Reading an antibody interface on a DUF4258 protein

The target is a DUF4258 domain-containing protein from Acrocarpospora, or possibly one domain of it. The site spans an acidic helical stretch, the loop that follows, and a neighbouring strand.

Target: MSYRAELHSFASAQMKGLPFEAIQALAARTAELIEEPWDAVAVYPDDPSFRRTVFGEFGVVSFHLDDKAEVILIYGVWAG

Starting antibody Fv: VH: QVQLVQSGAEVKKPGASVKVSCKASGYTFTGYGMHWVRQAPGQGLEWIGKILPKSGTAHFNQKFEDRATLTVDRSTSTVYMELSSLRSEDTAVYYCAKTFKGGLDYWGQGTTVTVSS VL: DIQMTQSPSSLSASVGDRVTITCRTSGNAYNDIAWYQQKPGKAPKLLIYNANILEDAVPSRFSGSGSGTDYTLTISSLQPEDFATYYCQHGSDSSWTFGGGTKVEIK

In silico complex, binder last:
Amino acid sequence: MSYRAELHSFASAQMKGLPFEAIQALAARTAELIEEPWDAVAVYPDDPSFRRTVFGEFGVVSFHLDDKAEVILIYGVWAG
Amino acid sequence: QVQLVQSGAEVKKPGASVKVSCKASGYTFTGYGMHWVRQAPGQGLEWIGKILPKSGTAHFNQKFEDRATLTVDRSTSTVYMELSSLRSEDTAVYYCAKTFKGGLDYWGQGTTVTVSS
Amino acid sequence: DIQMTQSPSSLSASVGDRVTITCRTSGNAYNDIAWYQQKPGKAPKLLIYNANILEDAVPSRFSGSGSGTDYTLTISSLQPEDFATYYCQHGSDSSWTFGGGTKVEIK
Repeated sequence: MSYRAELHSFASAQMKGLPFEAIQALAARTAELIEEPWDAVAVYPDDPSFRRTVFGEFGVVSFHLDDKAEVILIYGVWAG
Repeated sequence: QVQLVQSGAEVKKPGASVKVSCKASGYTFTGYGMHWVRQAPGQGLEWIGKILPKSGTAHFNQKFEDRATLTVDRSTSTVYMELSSLRSEDTAVYYCAKTFKGGLDYWGQGTTVTVSS
Repeated sequence: DIQMTQSPSSLSASVGDRVTITCRTSGNAYNDIAWYQQKPGKAPKLLIYNANILEDAVPSRFSGSGSGTDYTLTISSLQPEDFATYYCQHGSDSSWTFGGGTKVEIK
């Protein structure tokens, strides 16, 4: 697979408030998703292309998986 | 030609460790996760864990987390699975398998590990 | 972790029969279901991924269906080469599980 990750502007804004170690954990989880994007929890019962997963012990990242374009669009980052 | 070639059969005593290799060819090694699955004689398939060759990150079935280790040598496109503290219940065929979307599309030929007194 | 109950554990059928194998999950699998065929002494072969997508070069008599907690592999007209054991598999968020298997025997 040759997926690339892209950030929606909403997710970019959410990242501005994160400590450095949370940003590192998010980057590490994103690198894993590039190798196995489907290996995350589906958000909607009728559309499994919307997925979420934890990053480190910091929070949850939400993304859309466009399998044809091979793009992971990160649209939500929630720390807590 | 995607090909996963595993190391040969092993006979071990209880308490020993075994290390099985899986050499990949015919695809971009760092682009896909590599999984390990075992099958005891007459039994079903059991997932052990996976390693992501580019990041080097490994994840395990909790049953094996304390005894299993996955490593990668990117220069030889080879993944290694090591299982320690072997018991007779660990007698099985061990497979490596390449991820493809939500499944495992190519499998190694299998490595028989026999644990006997 | 999602548990998988595959049924039946075995079945006998004749060439030409329609064969249905089911996999029930303990929670919603969101179509993260794959199906495999395994012949004696061989590694498993991927048939279906994402519940209903046929792997390349797999004969069209194989199909997958289902949603939620209930998933089905169907062989529309059983052939002699389909004598094998079949496994369903779920995988999500680094938690992968196989069903117990269904042995298909030719009557």

Every structure and outcome here is a computer prediction, not a laboratory measurement. Numbering is sequential along each chain. Binder residues are labelled heavy or light, and the residues they contact are the target's.

1. The first candidate combines heavy p.Tyr32Trp and p.Ser55Asp with light p.Asp32Ala and p.Asn50Asp. With these included, the binder is predicted to fall far short of the starting design. No reliable pose emerges, so only the old contacts can guide us. Heavy Ser55 hydrogen-bonds to target Glu35, which aspartate could repel, and alanine cannot keep light Asp32's salt bridge to Arg51.

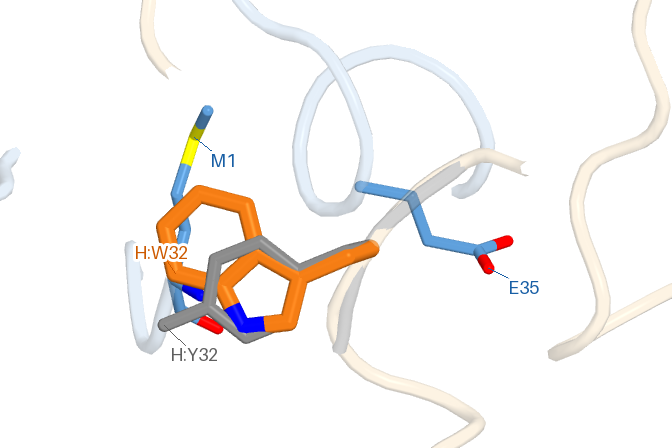
Heavy p.Tyr32Trp is overlaid on the earlier pose near target Met1 and Glu35, with the old side chain gray, the new one orange and target residues blue. Each close-up shows one of several predicted models, with close polar atoms joined by dashes; the text follows the consensus of the predictions, so the two can differ.

2. Next come heavy p.Thr30Tyr, p.Lys50Glu and p.Thr57Tyr with light p.Trp96Asn. Binding is likely far looser than for the best design so far, and placement is uncertain. Heavy Lys50 bridges target Glu36 and Asp39, so reversing its charge is a plausible cause. The hydrogen bonds from heavy Thr57 to Glu32 and light Trp96 to Asp39 are also at risk.

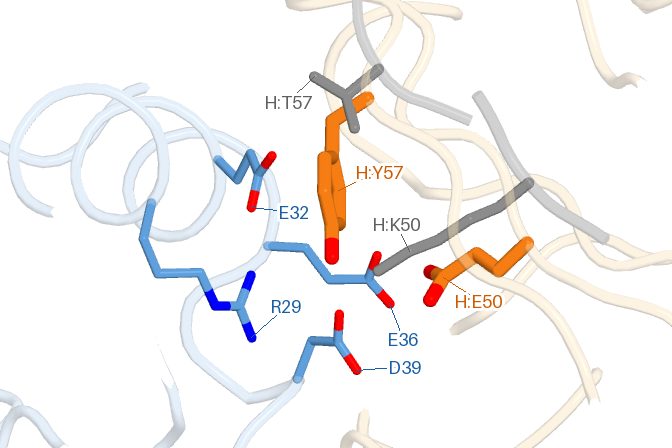
Heavy p.Lys50Glu and p.Thr57Tyr appear with target Arg29, Glu32, Glu36 and Asp39.

3. The candidate with heavy p.Gly33His and light p.Tyr30Ile, p.Asp93Lys and p.Ser94Tyr should bind far less tightly. It finds no dependable pose. Light Asp93 pairs with target Arg29 and hydrogen-bonds to Asp39 and Thr53. Lysine would set like charges together, though the other substitutions may share the blame.

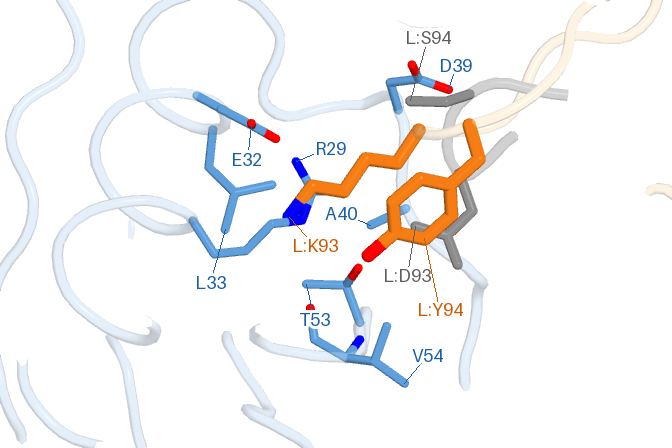
Light p.Asp93Lys and p.Ser94Tyr are overlaid on the earlier pose near target Arg29, Asp39 and Thr53.

4. With heavy p.Leu52Lys alone, modelled binding trails the best design so far by a wide margin, with no convincing pose. This CDR-H2 leucine lies against target Glu32, Glu35 and Glu36, so a positive charge might seem attractive. But glutamates also have hydrocarbon stems, and leucine probably fits against these in a way lysine cannot.

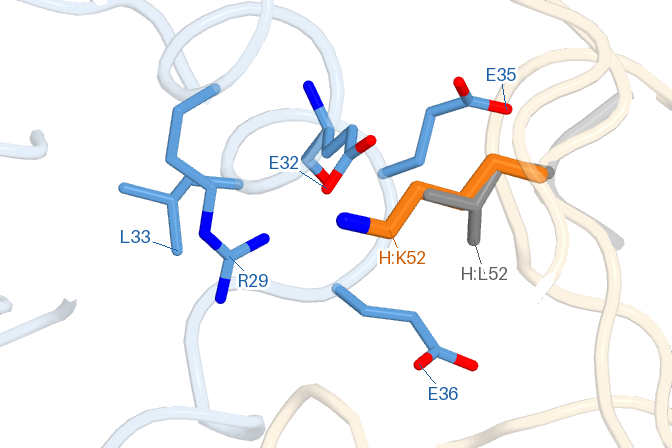
Heavy p.Leu52Lys is overlaid on the earlier pose near target Glu32, Glu35 and Glu36.

5. After heavy p.Pro53Ser, p.Lys54Ile and p.Thr57His with light p.Asp32Glu, the binder shows a large predicted loss in affinity. Its position is unresolved. Heavy Lys54 rests on target Glu35, and heavy Thr57 on Glu32. Light Glu32 keeps the charge that pairs with Arg51 but lengthens the side chain. No single cause can be separated out.

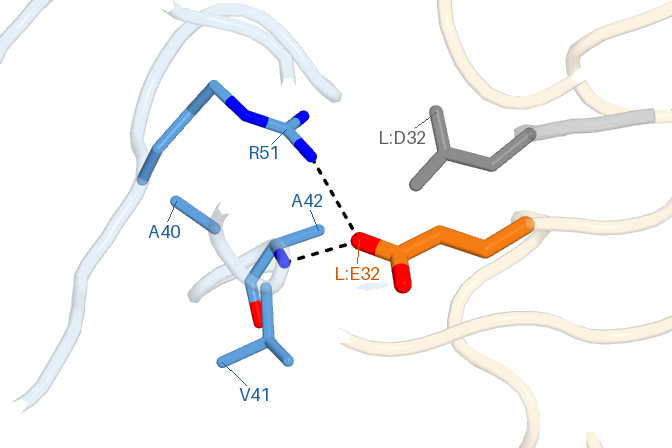
Light p.Asp32Glu appears with target Ala40, Val41, Ala42 and Arg51.

6. There is reason to expect that heavy p.Tyr32Asn makes binding stronger. In CDR-H1, tyrosine packs against target Met1 and hydrogen-bonds to its backbone, whereas asparagine only grazes Met1 and Glu35. Meanwhile light Tyr30 moves from Ala42, Tyr44 and Pro45 to Val41. The contacts do not explain the gain, although losing the ring may ease the fit. This substitution is carried forward.

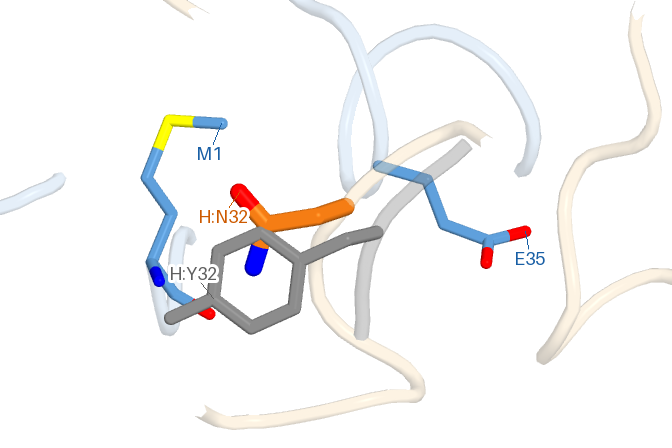
Heavy p.Tyr32Asn appears with target Met1 and Glu35.

7. With heavy p.Thr99Asn included, the binder is expected to underperform the best design so far. At this CDR-H3 position, both threonine and asparagine hydrogen-bond to target Glu36 and pack against it, and light Tyr30 even regains Ala42. These contacts leave the loss unexplained, and threonine stays.

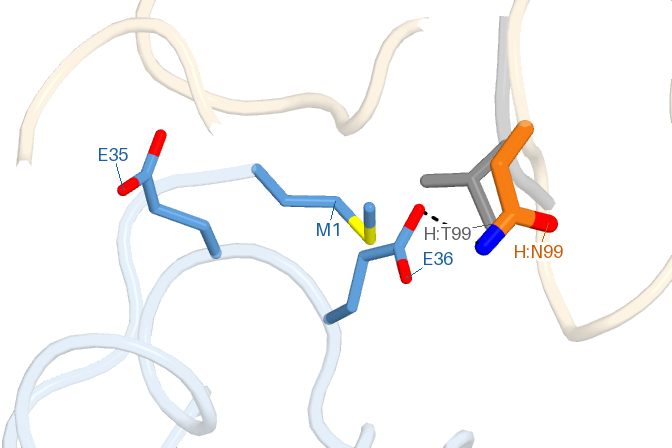
Heavy p.Thr99Asn appears with target Met1, Glu35 and Glu36.

8. Now consider heavy p.Gly31Asn, p.Asn32His and p.Thr99Asp with light p.Asp93Ile. Binding is likely far looser, and no trustworthy pose results. Heavy Asp99 would put an acid beside target Glu36, while light Ile93 could neither pair with Arg29 nor offer a side-chain hydrogen bond to Thr53. Either could be costly.

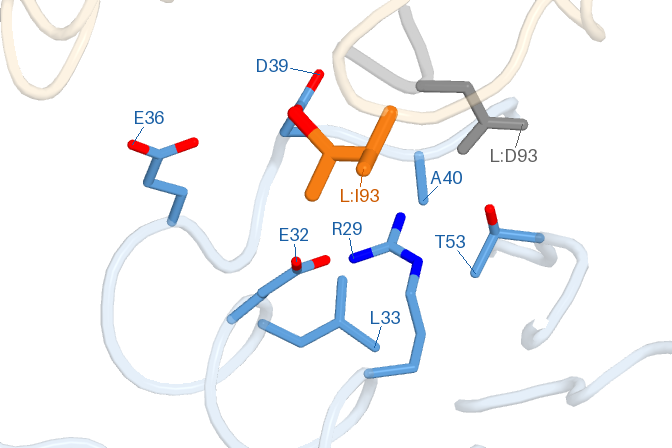
Light p.Asp93Ile appears with target Arg29, Asp39, Ala40 and Thr53.

9. The candidate with heavy p.Thr30Arg, p.Gly31Arg and p.Asn32Ser plus light p.Ser94Gly should bind much less tightly. Yet heavy Arg31 reaches further than glycine, engaging target Met1 and Ser2 and forming a salt bridge with Glu70. Light Gly94 keeps the backbone bond to Asp39, while light Ser92 loses its bond to Ala40. The size of the drop is not evident from these contacts, and a new salt bridge clearly guarantees nothing.

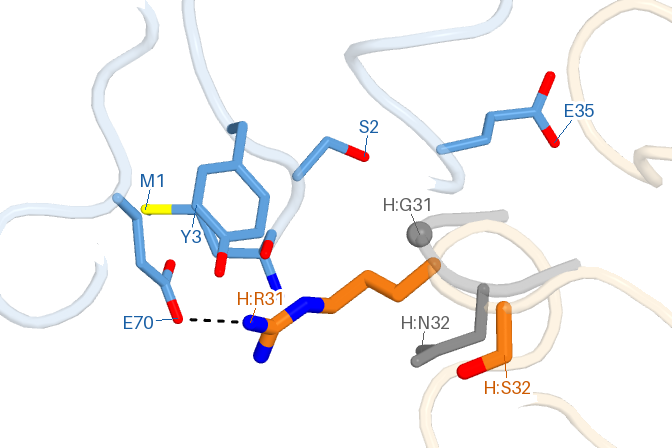
Heavy p.Gly31Arg and p.Asn32Ser appear with target Met1, Ser2, Glu35 and Glu70.

10. With heavy p.His35Tyr, predicted binding falls below that of the best design so far. Tyrosine keeps histidine's hydrogen bond to target Glu36 and adds packing there. However, light Ser92 and light Trp96 lose their hydrogen bonds to Ala40 and Asp39. The larger ring may disturb the neighbouring CDR-L3, so a local gain carries a cost elsewhere.

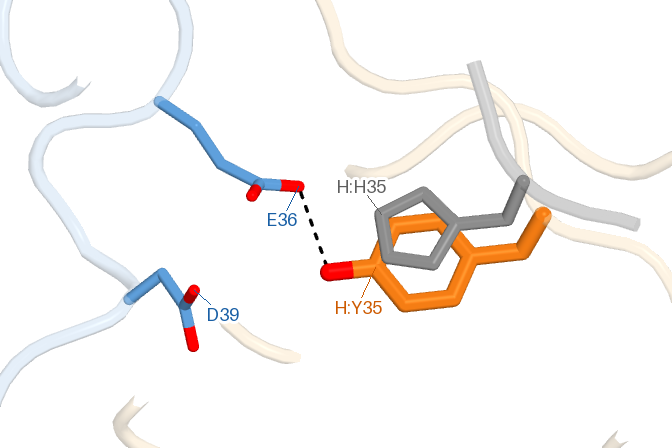
Heavy p.His35Tyr appears with target Glu36 and Asp39.

11. After light p.Ser94Thr, the binder shows a computed loss in affinity. Serine's backbone hydrogen-bonds to target Asp39, but threonine makes no lasting contact and the binder shifts. Heavy His35 and heavy Lys50 both let go of Glu36, despite new contacts from heavy Gly33 and light Tyr30. Branching next to the backbone may suit this CDR-L3 position poorly.

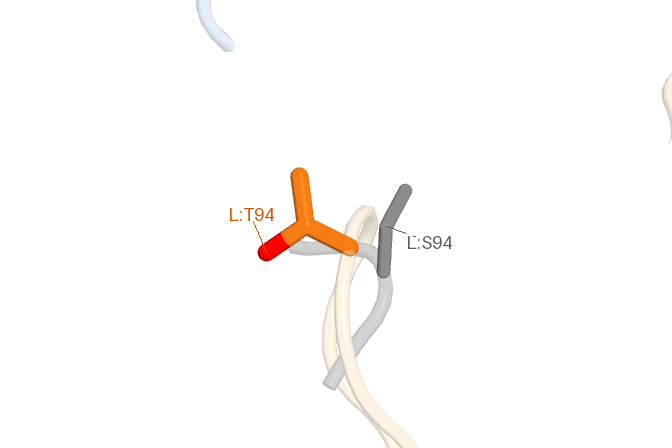
Light p.Ser94Thr is shown with the old binder overlaid on the new pose and no target residue near enough to draw.

12. There is reason to expect that heavy p.Thr99Gly makes binding neither stronger nor weaker. Glycine gives up threonine's hydrogen bond and packing with target Glu36, while light Tyr30 picks up Ala42. The threonine contact therefore seems dispensable, and asparagine's earlier loss may reflect an awkward fit. With no gain, threonine stays.

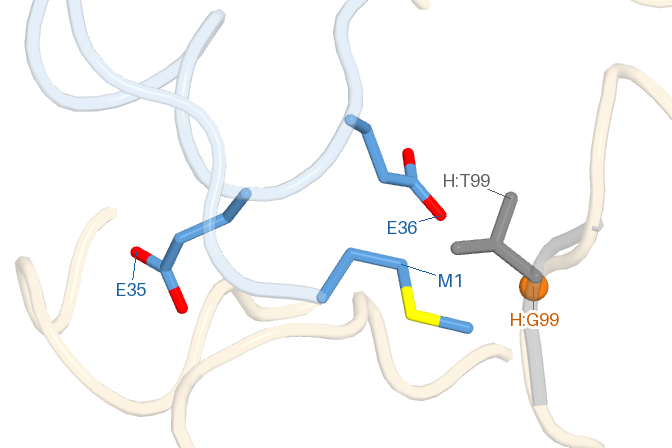
Heavy p.Thr99Gly appears with target Met1, Glu35 and Glu36.

13. With heavy p.Thr30Gln, p.Gly31Tyr, p.Asn32Gly and p.Gly33Ser included, the binder is predicted to lag far behind the best design so far. Heavy Tyr31 packs on target Met1 and Trp38, and the backbone bond at heavy position 33 switches from Glu35 to Glu36. The binder moves, and heavy His35 and heavy Thr99 lose their bonds to Glu36. Remodelling CDR-H1 apparently unsettles this network.

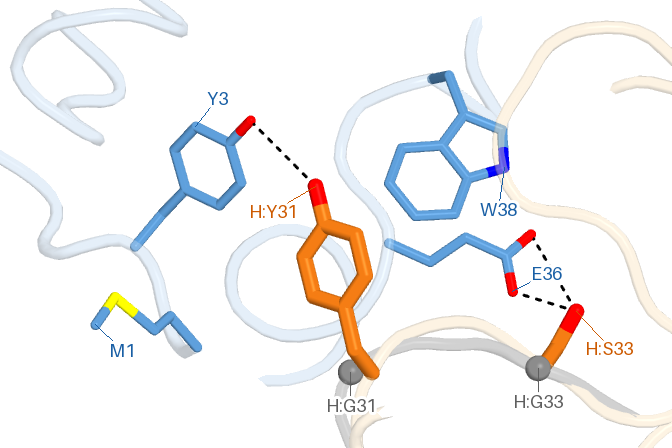
Heavy p.Gly31Tyr and p.Gly33Ser appear with target Met1, Glu36 and Trp38, with the old binder overlaid on the new pose.

14. The next substitution is light p.Tyr30Val, and binding is likely tighter. Tyrosine rests on target Val41, whereas valine sits against Ala42 and Pro45. Light Asn31 now reaches Pro45 and light Asn50 reaches Pro48, although heavy Leu52 loses its packing on Glu36 and light Ser92 its bond to Ala40. A compact hydrophobic side chain may let the light chain approach this loop more closely. Valine is carried forward.

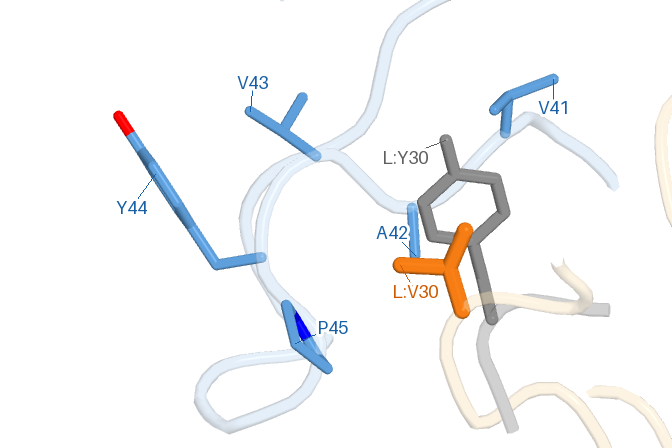
Light p.Tyr30Val appears with target Val41, Ala42, Tyr44 and Pro45.

15. The candidate with heavy p.Pro53Thr, p.Thr57Val and p.Gly103Ala plus light p.Ser94Arg should bind more tightly than the best design so far. Light Arg94 keeps the backbone bond to target Asp39, adds hydrogen bonds to Thr53 and the Val54 backbone, and packs on Arg29 despite their like charges. Heavy Thr53 has the backbone NH that proline lacks, and its backbone bonds to Glu35. Heavy Val57 packs on Glu32, which threonine by now only brushes, while heavy Ala103 makes no stable contact. Light Ser92 regains Ala40, though heavy Gly33 and light Asp93 each lose a backbone bond. All these substitutions are carried forward, and none can be credited alone.

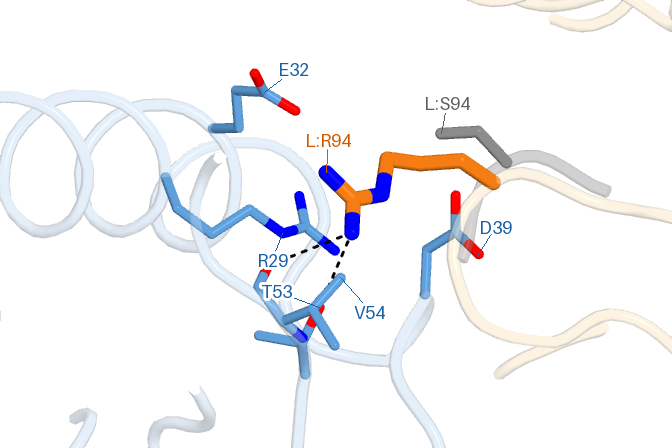
Light p.Ser94Arg appears with target Arg29, Asp39, Thr53 and Val54.

16. With light p.Glu55Gln, modelled binding parallels the best design so far. Neither side chain in this CDR-L2 position holds a contact with the target, which probably explains why removing the charge matters little. Light Ser92 loses its bond to Ala40 without evident cost. Glutamate stays.

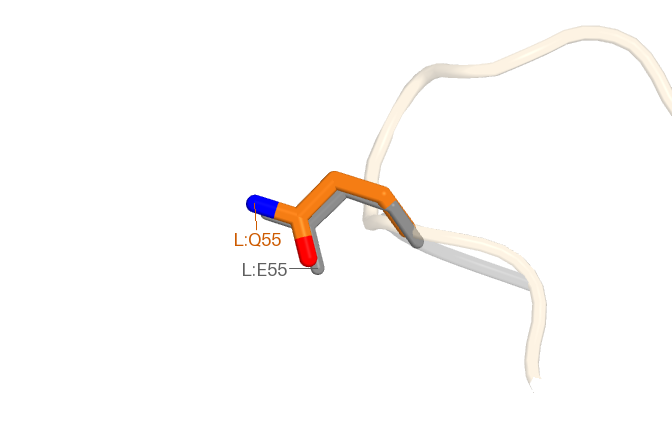
Light p.Glu55Gln is shown with no target residue near enough to draw.

The best design overall is candidate 15, which has a confidently modelled interface and is predicted to bind far better than the start. It carries heavy p.Tyr32Asn, p.Pro53Thr, p.Thr57Val and p.Gly103Ala with light p.Tyr30Val and p.Ser94Arg.

Final design: VH: QVQLVQSGAEVKKPGASVKVSCKASGYTFTGNGMHWVRQAPGQGLEWIGKILTKSGVAHFNQKFEDRATLTVDRSTSTVYMELSSLRSEDTAVYYCAKTFKGALDYWGQGTTVTVSS VL: DIQMTQSPSSLSASVGDRVTITCRTSGNAVNDIAWYQQKPGKAPKLLIYNANILEDAVPSRFSGSGSGTDYTLTISSLQPEDFATYYCQHGSDRSWTFGGGTKVEIK

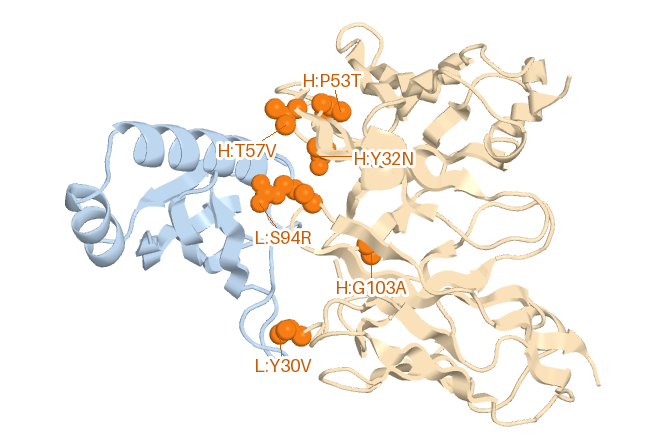
The final complex shows the target in pale blue, the binder in pale orange and the side chains that differ from the start as orange spheres.

What does this target want? At its acidic patch, the predictions favor heavy Lys50 bridging Glu36 and Asp39, supported by hydrogen bonds from heavy His35 and light Trp96. They favor hydrophobic packing from heavy Leu52 against Glu32 and Glu35, with the CDR-H2 backbone and heavy Ser55 bonding to Glu35. Heavy Lys101 pairs with target Asp67, while acids at light positions 32 and 93 meet Arg51 and Arg29.

The predictions also favor asparagine over tyrosine at heavy 32 and compact valine at light 30, facing the target's Ala42 to Pro45 loop. Arginine at light 94 and valine at heavy 57 are supported only as part of a group. They disfavor lysine at heavy 52, tyrosine at heavy 35, asparagine at heavy 99 and threonine at light 94. Reversing paired charges or rebuilding CDR-H1 also looks risky, though that evidence comes from combined substitutions.